# Fitting an antibody Fv to a Corynebacterium lamin tail domain

A tryptophan on one strand of this site offered a binder both an aromatic ring to pack against and a backbone to pair with. It belonged to the target, a lamin tail domain-containing protein from Corynebacterium, of which this sequence may be one domain. All structures and binding outcomes here were computed, and none came from an experiment.

Target: MALAVNVMAAPAIGAPASPIKINEVVTNGDEVSDWVELVNTSGVDVDISGWTAIDDGKKSVAITFPTDTSVPAGGFYRFYTENATPDGSKGFGLGGADSMTIRNTAGEEIDSFKWSKHPRILDDVNTSWSRIPDGAEDQWRECPIVCVRGLGLHVVRESVGVCHG

Starting Fv: VH: QVQLQQSGGGLVQPGGSMKIFCAASGFTFSKYILDWVRQSPEKGLEWVAEIENKRLKYETYYAESVKGRFTITRDDSKSRMSLQMNSLRAEDTGIYYCSGVHNLQSYWGQGTTVTVSS VL: DIQLTQTPLSLPVSLGDQASISCRSSQSDSQIDSSDRLHWYLQKPGQSPKLLIYKVSNRASGVPDRFSGSGSGTDFTLKISSVEAEDLGVYFCSQEDVETTFGGGTKLEIK

The predicted pose of the binder on its target:
């Protein structure tokens, strides 16, 4: 039975899913850039140094996470994709029909998410695509980023899922 | 005061083409997300197409029933949106409304009738 | 994709009555949950539709508090606590998914 295990048609999955998940994508941009949040669903810090992030764009430049990049146990890591990227690259914008793919240093896909439209509701562009609850498998919905912008208070983004009230 | 004024429309034969227009009086047209919605007795309200605002880079979306035949465009310098309709079919008959959304407020034009009939 | 079924198709009322209109959405194959993207519109006789309720339960600007929306998952309701003459017309629900879908409408009319 071992011979078929070595055929490289698609990623062969024999190990548990990674504790690192894409948790939120902001495709409508803020004043700096589109951005992405990762969540670590495990109880241990995870080193993501040298991992990459990229979208579907043919001219997109993959972002490589610098040395000493980790996601704290049960915590979050946020990065800009288009400006102020973690590696200083030009990166890529996140379009209305686009994707986000995270790969480890061996080139293995850790997580991905694909969407067909910006997450806005009516003209409210202060929204994201978010996993609800944090780290949930394949349960995405739009979530207002109002907690960051719309309350008139300094709402600290605590790296827990969007819109904790 | 935002007003959406529609023009164009009328009678066209199946397989024909027509362009309809929506003009706004308002300073911030580039901030509006704009849609075409049609209405017929048989199907009620049916979304047709959407063009995003400037912030969302003017991306366009189409209902499956019109994809490939209809083209939505906008010209923010003229405060105008248009819908080019090609290869028209009888089922495209209806009252076509333009609609704009800004600051969670929805504005609709008065409607223009498109009739596709031999 | 998503289909919206409204009931009833016609709702005869007396002025001052409470009215309740239902909208049920079909199940989507998308991994994206669109339940919060449910809106209500009112089309008064001879007029274009106007936004009434957005995001399930939020009243649009200028909409009286006798209008309320509720629901989750696939089942949504618009309530009018005390119908006034200006409320007569056709009510449509709408859901923003990949494509925007409208329900078939509910006509609120005098008995």
């Amino acid at each position: 039975m071992a011979l078929a295990v070595n055929v490289m048609a698609a990623p062969a999955i024999g190990a548990p899913a990674s504790p690192i998940k894409i948790n939120e994508v902001v495709t409508n941009g803020d004043e700096v850039s589109d951005w992405v949040e990762l969540v670590n669903t495990s109880g241990v810090d995870v080193d993501i140094s040298g991992w990459t992030a990229i979208d579907d764009g043919k001219k997109s430049v993959a972002i490589t996470f610098p040395t000493d990049t980790s996601v704290p146990a049960g915590g979050f890591y946020r990065f800009y994709t288009e400006n102020a990227t973690p590696d200083g690259s030009k990166g890529f914008g996140l379009g209305g029909a686009d994707s986000m793919t995270i790969r480890n240093t061996a080139g293995e896909e850790i997580d991905s998410f694909k969407w067909s439209k910006h997450p806005r509701i009516l003209d409210d562009v202060n929204t994201s695509w978010s996993r609800i609850p944090d780290g949930a498998e394949d349960q995405w919905r739009e979530c207002p980023i109002v907690c960051v912008r719309g309350l008139g208070l300094h709402v600290v983004r605590e790296s827990v899922g969007v819109c904790h009230g | 005061q935002v007003q959406l004024q529609q023009s164009g429309g009328g009678l066209v034969q199946p397989g024909g083409s027509m362009k309809i227009f929506c003009a706004a009086s308002g300073f911030t047209f580039s901030k509006y997300i704009l849609d075409w919605v049609r209405q017929s007795p048989e199907k009620g309200l049916e979304w047709v197409a959407e063009i995003e605002n400037k912030r969302l880079k003017y991306e366009t979306y189409y209902a499956e029933s019109v994809k490939g035949r209809f083209t939505i465009t906008r010209d923010d310098s003229k405060s105008r949106m248009s819908l080019q309709m090609n290869s028209l079919r009888a089922e495209d008959t209806g009252i076509y409304y333009c609609s704009g959304v800004h600051n969670l407020q929805s504005y609709w034009g008065q409607g223009t009738t498109v009739t596709v009939s031999s | 994709d998503i289909q919206l079924t409204q009931t009833p198709l016609s709702l005869p009322v007396s002025l001052g009555d409470q009215a309740s209109i239902s909208c049920r959405s079909s199940q989507s194959d998308s991994q994206i949950d669109s339940s919060d993207r449910l809106h209500w519109y009112l089309q008064k006789p001879g007029q274009s539709p106007k936004l009434l309720i957005y995001k399930v339960s939020n009243r649009a600007s200028g909409v009286p508090d006798r209008f309320s929306g509720s629901g989750s998952g696939t089942d949504f309701t618009l309530k009018i606590s005390s119908v006034e003459a200006e409320d007569l017309g056709v009510y449509f629900c709408s859901q923003e998914d990949v494509e925007t879908t409208f329900g078939g409408g509910t006509k609120l009319e005098i008995k």

H: and L: mark the binder's heavy and light chains, and residues without a prefix are the target's. Numbering runs sequentially along each chain, not by an antibody scheme.

In the starting model, CDR-L1 lay along that tryptophan, W140. Binder glutamates formed salt bridges with K117 and R120, while CDR-H3 met L122 and D123.

## CDR-L1 at W140, CDR-H2 at V125

Trial 1, H:H102->R/L:I32->F/L:S34->R, made predicted binding stronger. L:F32 nestled against F113, W129 and W140 as the isoleucine had, and a ring plausibly suited those aromatic neighbours better. H:R102 only grazed D123, like the histidine before it, and position L:34 had no lasting contact either way. The mutations were not separated, so none could claim the gain alone. All three went into the current lead.

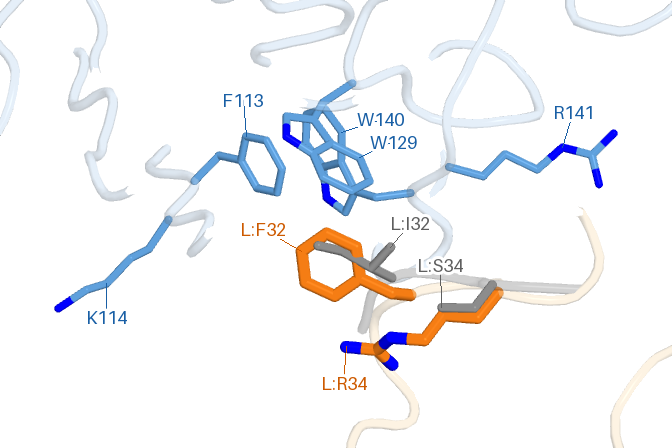
L:I32->F/L:S34->R near F113, W129 and W140, with old side chains in gray, new ones in orange and target residues in blue. Here and below, any dashes link polar atoms that lie close in one sampled model; some don't hold up in repeat predictions, and the text doesn't count them.

With H:R55->Y/L:S30->P in trial 2, predicted binding was far weaker, and the pair was dropped. H:R55 had rested on V125 and hydrogen-bonded to the G29 backbone, while L:S30 had merely brushed D138 and Q139. The variant could not be placed reliably on the target. Tyrosine may have lacked arginine's flexible reach, or proline may have bent CDR-L1.

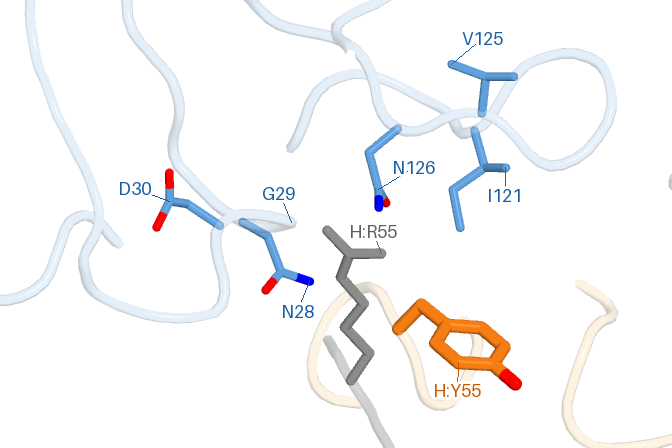
H:R55->Y beside N28, G29, V125 and N126.

Trial 3 introduced L:Q31->M/L:R37->Q and was expected to give a stronger binder. L:M31 kept the glutamine's packing against D138 and W140 and its backbone bond to W140, and also reached F113, a natural partner for a flexible, nonpolar side chain. L:Q37 stayed against E142 but gave up the arginine's salt bridge there and its bond to the R120 backbone.

Meanwhile, L:R34 took over the pairing with E142, L:F32 added W115, and L:E96 lost its bond to the L122 backbone. Broader packing may have outweighed the losses. Both mutations joined the current lead.

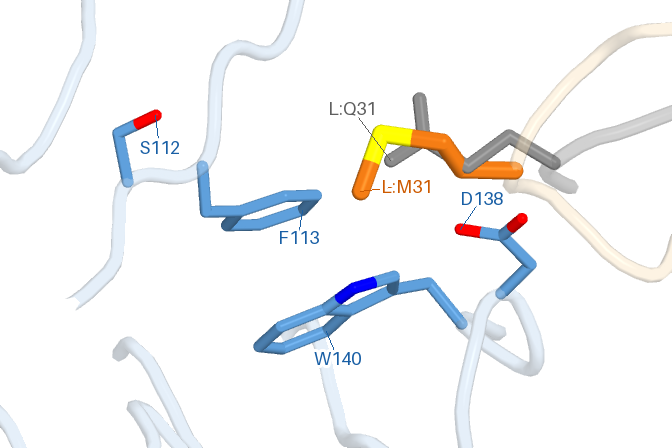
L:Q31->M among F113, D138 and W140.

L:M31->F/L:Y54->M, trial 4, left predicted binding far weaker and was discarded. No dependable model of the complex emerged. A rigid ring may not have fitted where methionine had lain against F113, D138 and W140, and replacing the framework residue L:Y54 removed a flat surface from beside L122.

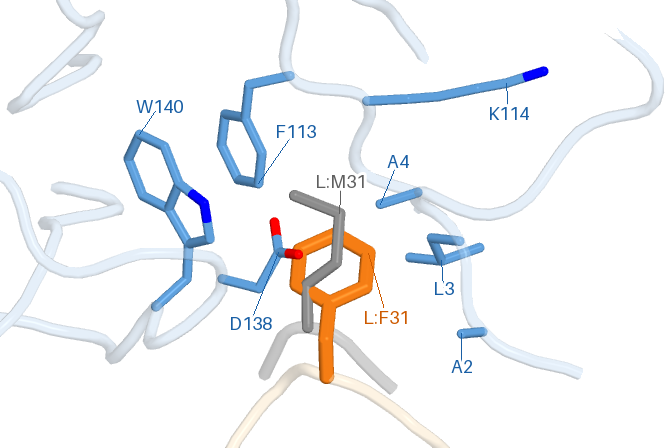
L:M31->F with F113, D138 and W140.

## The heavy chain around L122 and D123

Predicted binding was also far weaker in trial 5, with H:I33->T/H:R102->K/L:D97->N. The smaller H:T33 still touched D123 but no longer R120. H:K102 lost the salt bridge that H:R102 made with D123 in the current lead, and position L:97 remained at the fringe of K117.

Elsewhere, H:R55 traded V125 and N126 for a salt bridge with D34, and the H:N103 backbone let go of D123. Acidic H:D35 and H:E50 ended up near D123, so that aspartate had apparently exchanged helpful partners for repulsive ones. Nothing was kept.

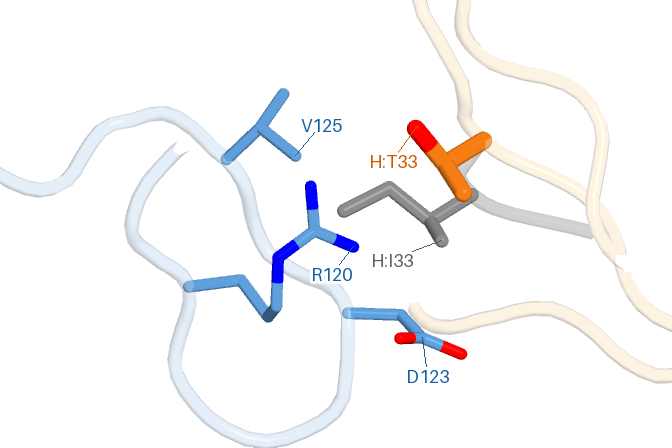
H:I33->T near R120, D123 and V125, with the old binder laid onto the new pose.

Trial 6, H:L104->K/L:D33->N, was expected to yield a weaker binder and was set aside. H:L104 had packed against L122 and bonded to D123 through its backbone, whereas lysine hardly reached either. L:N33 preserved the backbone bond to W140 but lost contact with R141. Charge could have mattered at both places, having been added beside a leucine and removed beside an arginine.

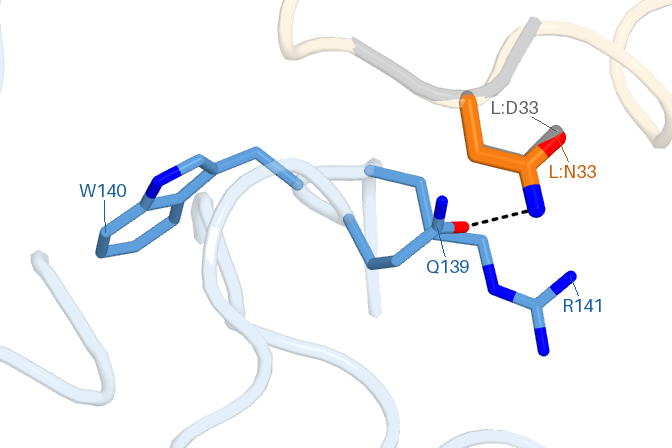
L:D33->N next to Q139, W140 and R141.

## The aromatic patch and the surface around H118

In trial 7, H:E59->G/L:F32->W made predicted binding far weaker, so the current lead stood. H:E59 had only skimmed G96 and H118, while L:F32 had sat among F113, W115, W129 and W140. With no trustworthy placement for the variant, the cause was uncertain: tryptophan may have been too bulky, or glycine may have loosened CDR-H2.

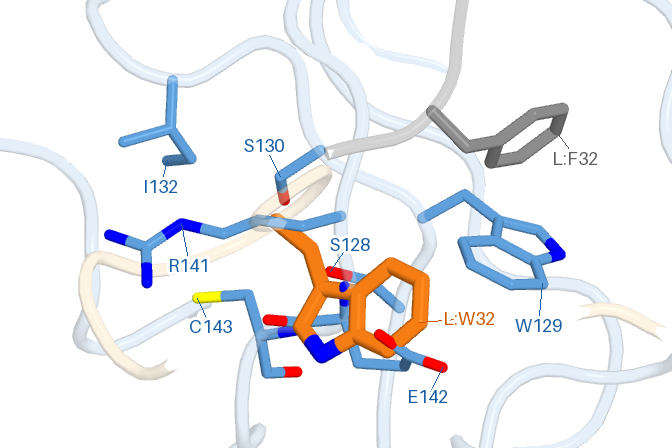
L:F32->W near W129, R141 and E142, with the variant laid onto the earlier design's pose.

Trial 8 combined H:L56->W/L:D33->Y, and the result, expected to be a far weaker binder, was not retained. H:L56 had fitted against N28, H118 and V125, and L:D33 had lain on R141 while pairing with the W140 backbone. The new contacts were unresolved, but large rings could have crowded either spot.

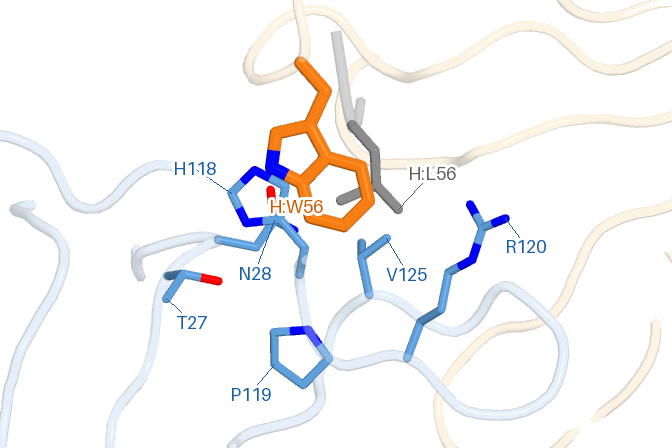
H:L56->W with N28, H118 and V125.

H:N53->Q/H:E59->P/L:F32->Y gave far weaker predicted binding in trial 9 and was rejected. The original heavy-chain residues had made only glancing contacts, H:N53 with V125 and H:E59 with G96 and H118, and the variant found no convincing bound position. Tyrosine's hydroxyl may have been unwelcome in the aromatic patch. However, both replacements of L:F32 came with the loss of H:E59, which could equally have been responsible.

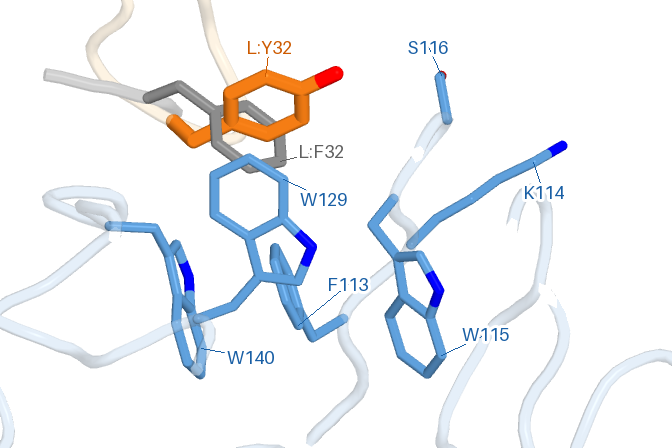
L:F32->Y amid F113, W115, W129 and W140.

After L:M31->S/L:D33->N in trial 10, predicted binding was far weaker, and neither mutation stayed. Serine lost methionine's packing and the backbone bond to W140, barely reaching D138, Q139 and W140. L:N33 again held its backbone bond but left R141. Since the fall was steeper than in trial 6, which shared L:D33->N, the long side chain at L:31 probably helped hold the loop against the strand.

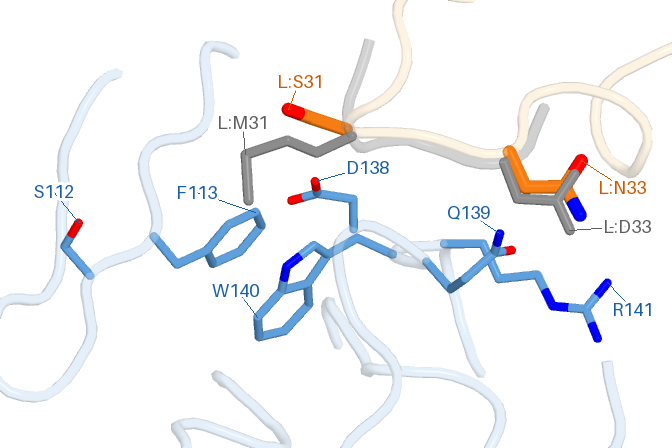
L:M31->S/L:D33->N along F113, D138, W140 and R141.

## Around R141, E142 and V125

Trial 11, H:I33->N/L:Q37->R, produced what was expected to be a far weaker binder, and it went no further. H:I33 had leaned on R120 and D123, and L:Q37 on E142, but their replacements could not be located with confidence. As in trial 5, a polar residue at H:33 may have cost packing. The restored arginine might also have competed with L:R34 for E142, although the two had coexisted after trial 1.

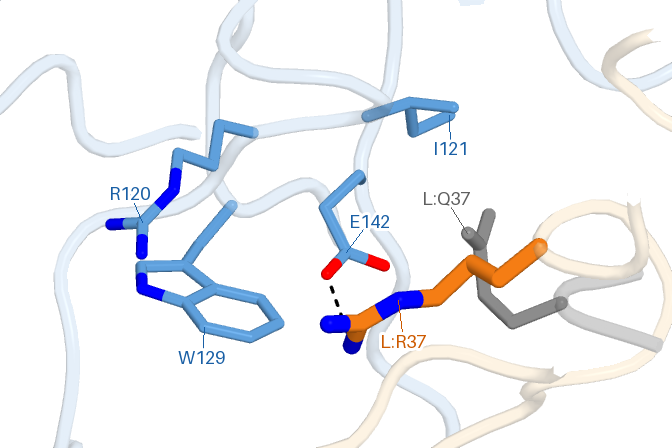
L:Q37->R near R120, I121 and E142.

Predicted binding was weaker with H:R55->N/L:R34->K in trial 12, leaving the current lead unchanged. L:K34 maintained the salt bridge to E142. The short H:N55 lost the arginine's packing against V125 and its hydrogen bond to N126, and just brushed N28. The contacts thus pointed to the heavy-chain mutation, without isolating it.

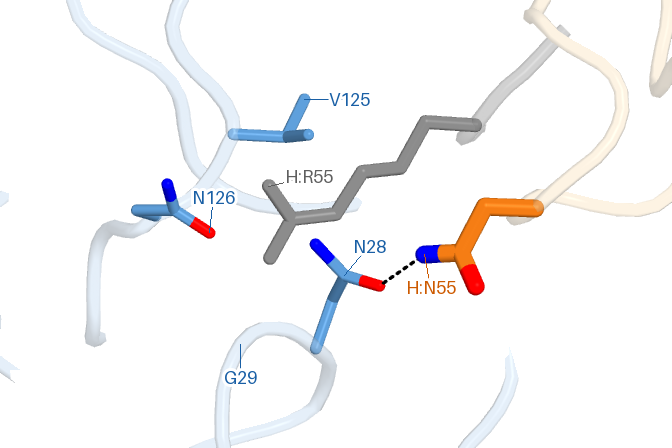
H:R55->N beside N28, V125 and N126.

Trial 13 brought H:N53->D/L:S35->K, and predicted binding became stronger. The local contacts did not explain this: H:D53 lost a faint touch on V125, and L:K35 put a positive charge near R141, where serine had made no stable contact. Farther off, L:Q37 gained a bond to the R120 backbone and L:E96 a salt bridge with K117, while H:R55 lost its bond to N126. The benefit may therefore have been indirect. Both mutations entered the current lead.

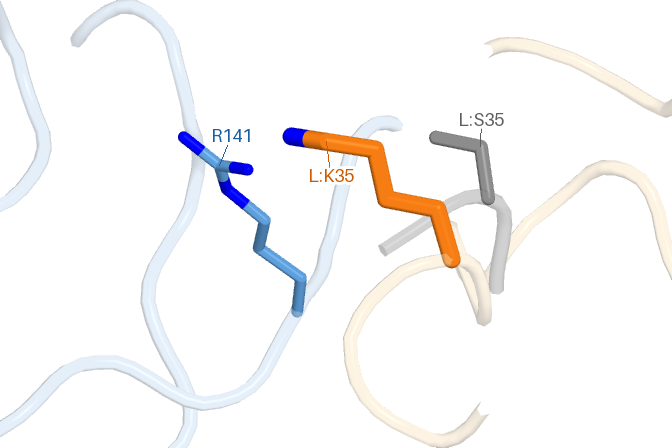
L:S35->K next to R141.

## The loop carrying K117, H118 and R120

H:E50->D/H:R55->T/H:N103->H, in trial 14, was expected to make a far weaker binder and was dropped. H:E50 had bridged K117 and R120, H:R55 had covered V125, and the H:N103 backbone had bonded to D123. The new arrangement was too uncertain to read. Aspartate kept the charge but may have fallen short of the basic pair, just as threonine may have missed V125.

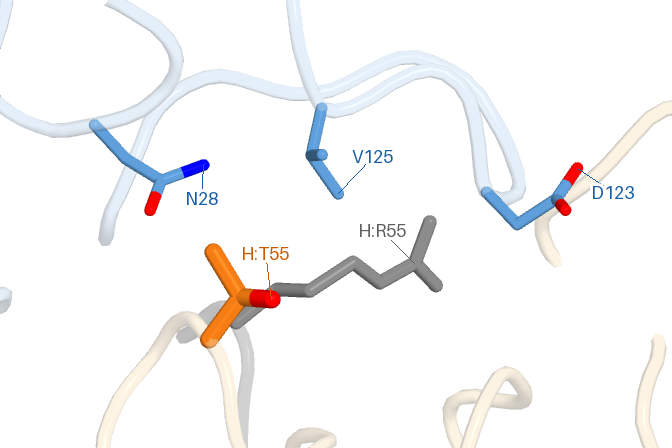
H:R55->T near N28, D123 and V125, with the variant superimposed on the earlier design's pose.

Far weaker predicted binding followed H:L56->I/H:K57->Y/H:R102->G in trial 15, and the current lead remained. Only H:L56 had been well packed, against N28, H118 and V125. H:K57 had skirted T27, D34, L94 and H118, and H:R102 by then only grazed D123. No reliable complex showed what changed, but isoleucine's different branching or a more flexible CDR-H3 could have spoiled the fit.

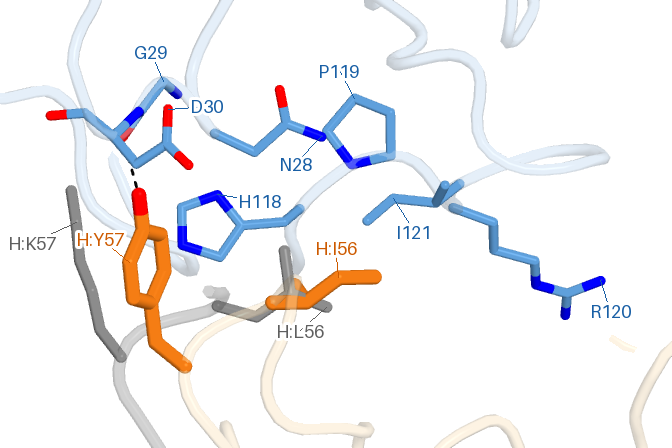
H:L56->I/H:K57->Y with N28, H118 and R120.

For trial 16, H:E50->G/H:K57->E/L:D33->I, predicted binding was far weaker, and nothing was carried forward. The mutations removed the acid serving K117 and R120, reversed a charge at the interface's edge, and took away the aspartate against R141. Lost charge complementarity was a plausible cause, though the variant's position on the target stayed unclear.

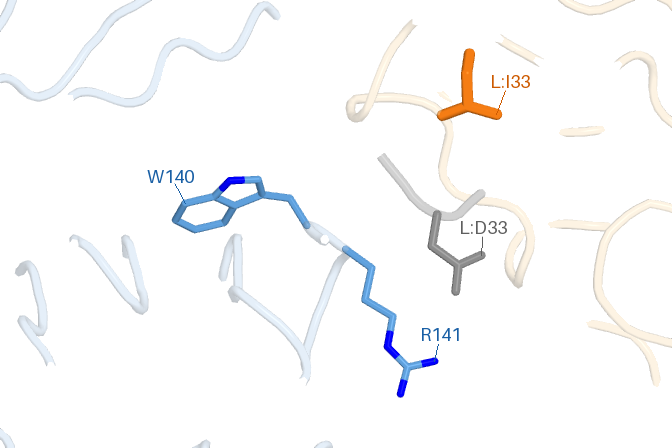
L:D33->I beside W140 and R141, with the variant placed on the earlier design's pose.

Trial 17, L:D36->S/L:E96->F, was expected to give a far weaker binder and was not adopted. L:D36 had scarcely met I121 and R141, whereas L:E96 had formed salt bridges with K117 and R120. No credible binding geometry was found, but phenylalanine could not have supplied those bridges, making it the likelier cause.

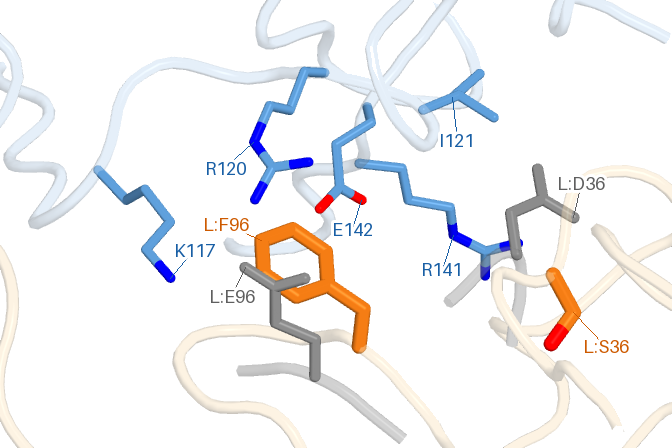
L:D36->S/L:E96->F with K117, R120, I121 and R141.

## The interface as a whole

The best design was the one from trial 13, carrying H:N53->D/H:H102->R/L:Q31->M/L:I32->F/L:S34->R/L:S35->K/L:R37->Q. Its predicted binding was far stronger than that of the starting Fv, and its interface was modelled with moderate confidence.

Final Fv: VH: QVQLQQSGGGLVQPGGSMKIFCAASGFTFSKYILDWVRQSPEKGLEWVAEIEDKRLKYETYYAESVKGRFTITRDDSKSRMSLQMNSLRAEDTGIYYCSGVRNLQSYWGQGTTVTVSS VL: DIQLTQTPLSLPVSLGDQASISCRSSQSDSMFDRKDQLHWYLQKPGQSPKLLIYKVSNRASGVPDRFSGSGSGTDFTLKISSVEAEDLGVYFCSQEDVETTFGGGTKLEIK

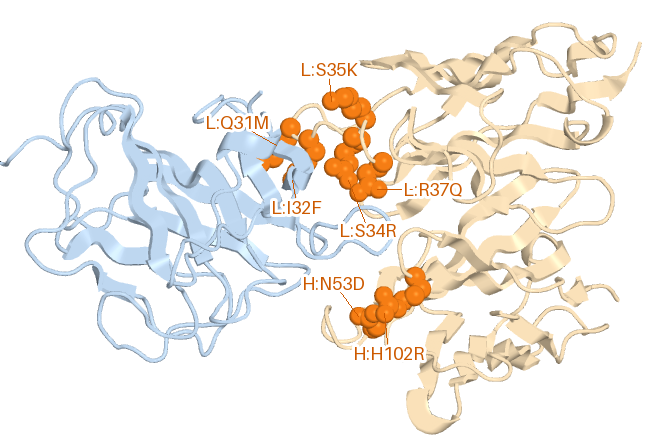
The whole final complex, with the target in pale blue, the binder in pale orange and side chains that differ from the start as orange spheres.

Because mutations always came in groups, the preferences at single positions remained inferences. At the aromatic patch of F113, W129 and W140, the predictions favored a long, flexible nonpolar residue at L:31 and phenylalanine at L:32, with the backbones of L:31 and L:33 paired to W140. Beside it, they favored aspartate at L:33 against R141, and a positive charge at L:34 with glutamine at L:37 for E142.

On the target's loop, the preferred designs kept full-length glutamates, with H:E50 and L:E96 serving K117 and R120, and H:E52 also meeting R120. They enclosed L122 with aliphatic H:V101 and H:L104 and the rings of L:H39 and L:Y54, and offered D123 the CDR-H3 backbone. They also retained nonpolar H:I33 against R120 and D123, and H:R55 and H:L56 against V125.

The predictions disfavored combinations that shortened or removed the acids facing K117 and R120, put polar residues at H:33 or H:104, or replaced H:R55, H:L56, H:E59 or L:D33. Around W140 they appeared to favor fit over bulk, arguing against serine or phenylalanine at L:31 and against rings larger than phenylalanine at L:32.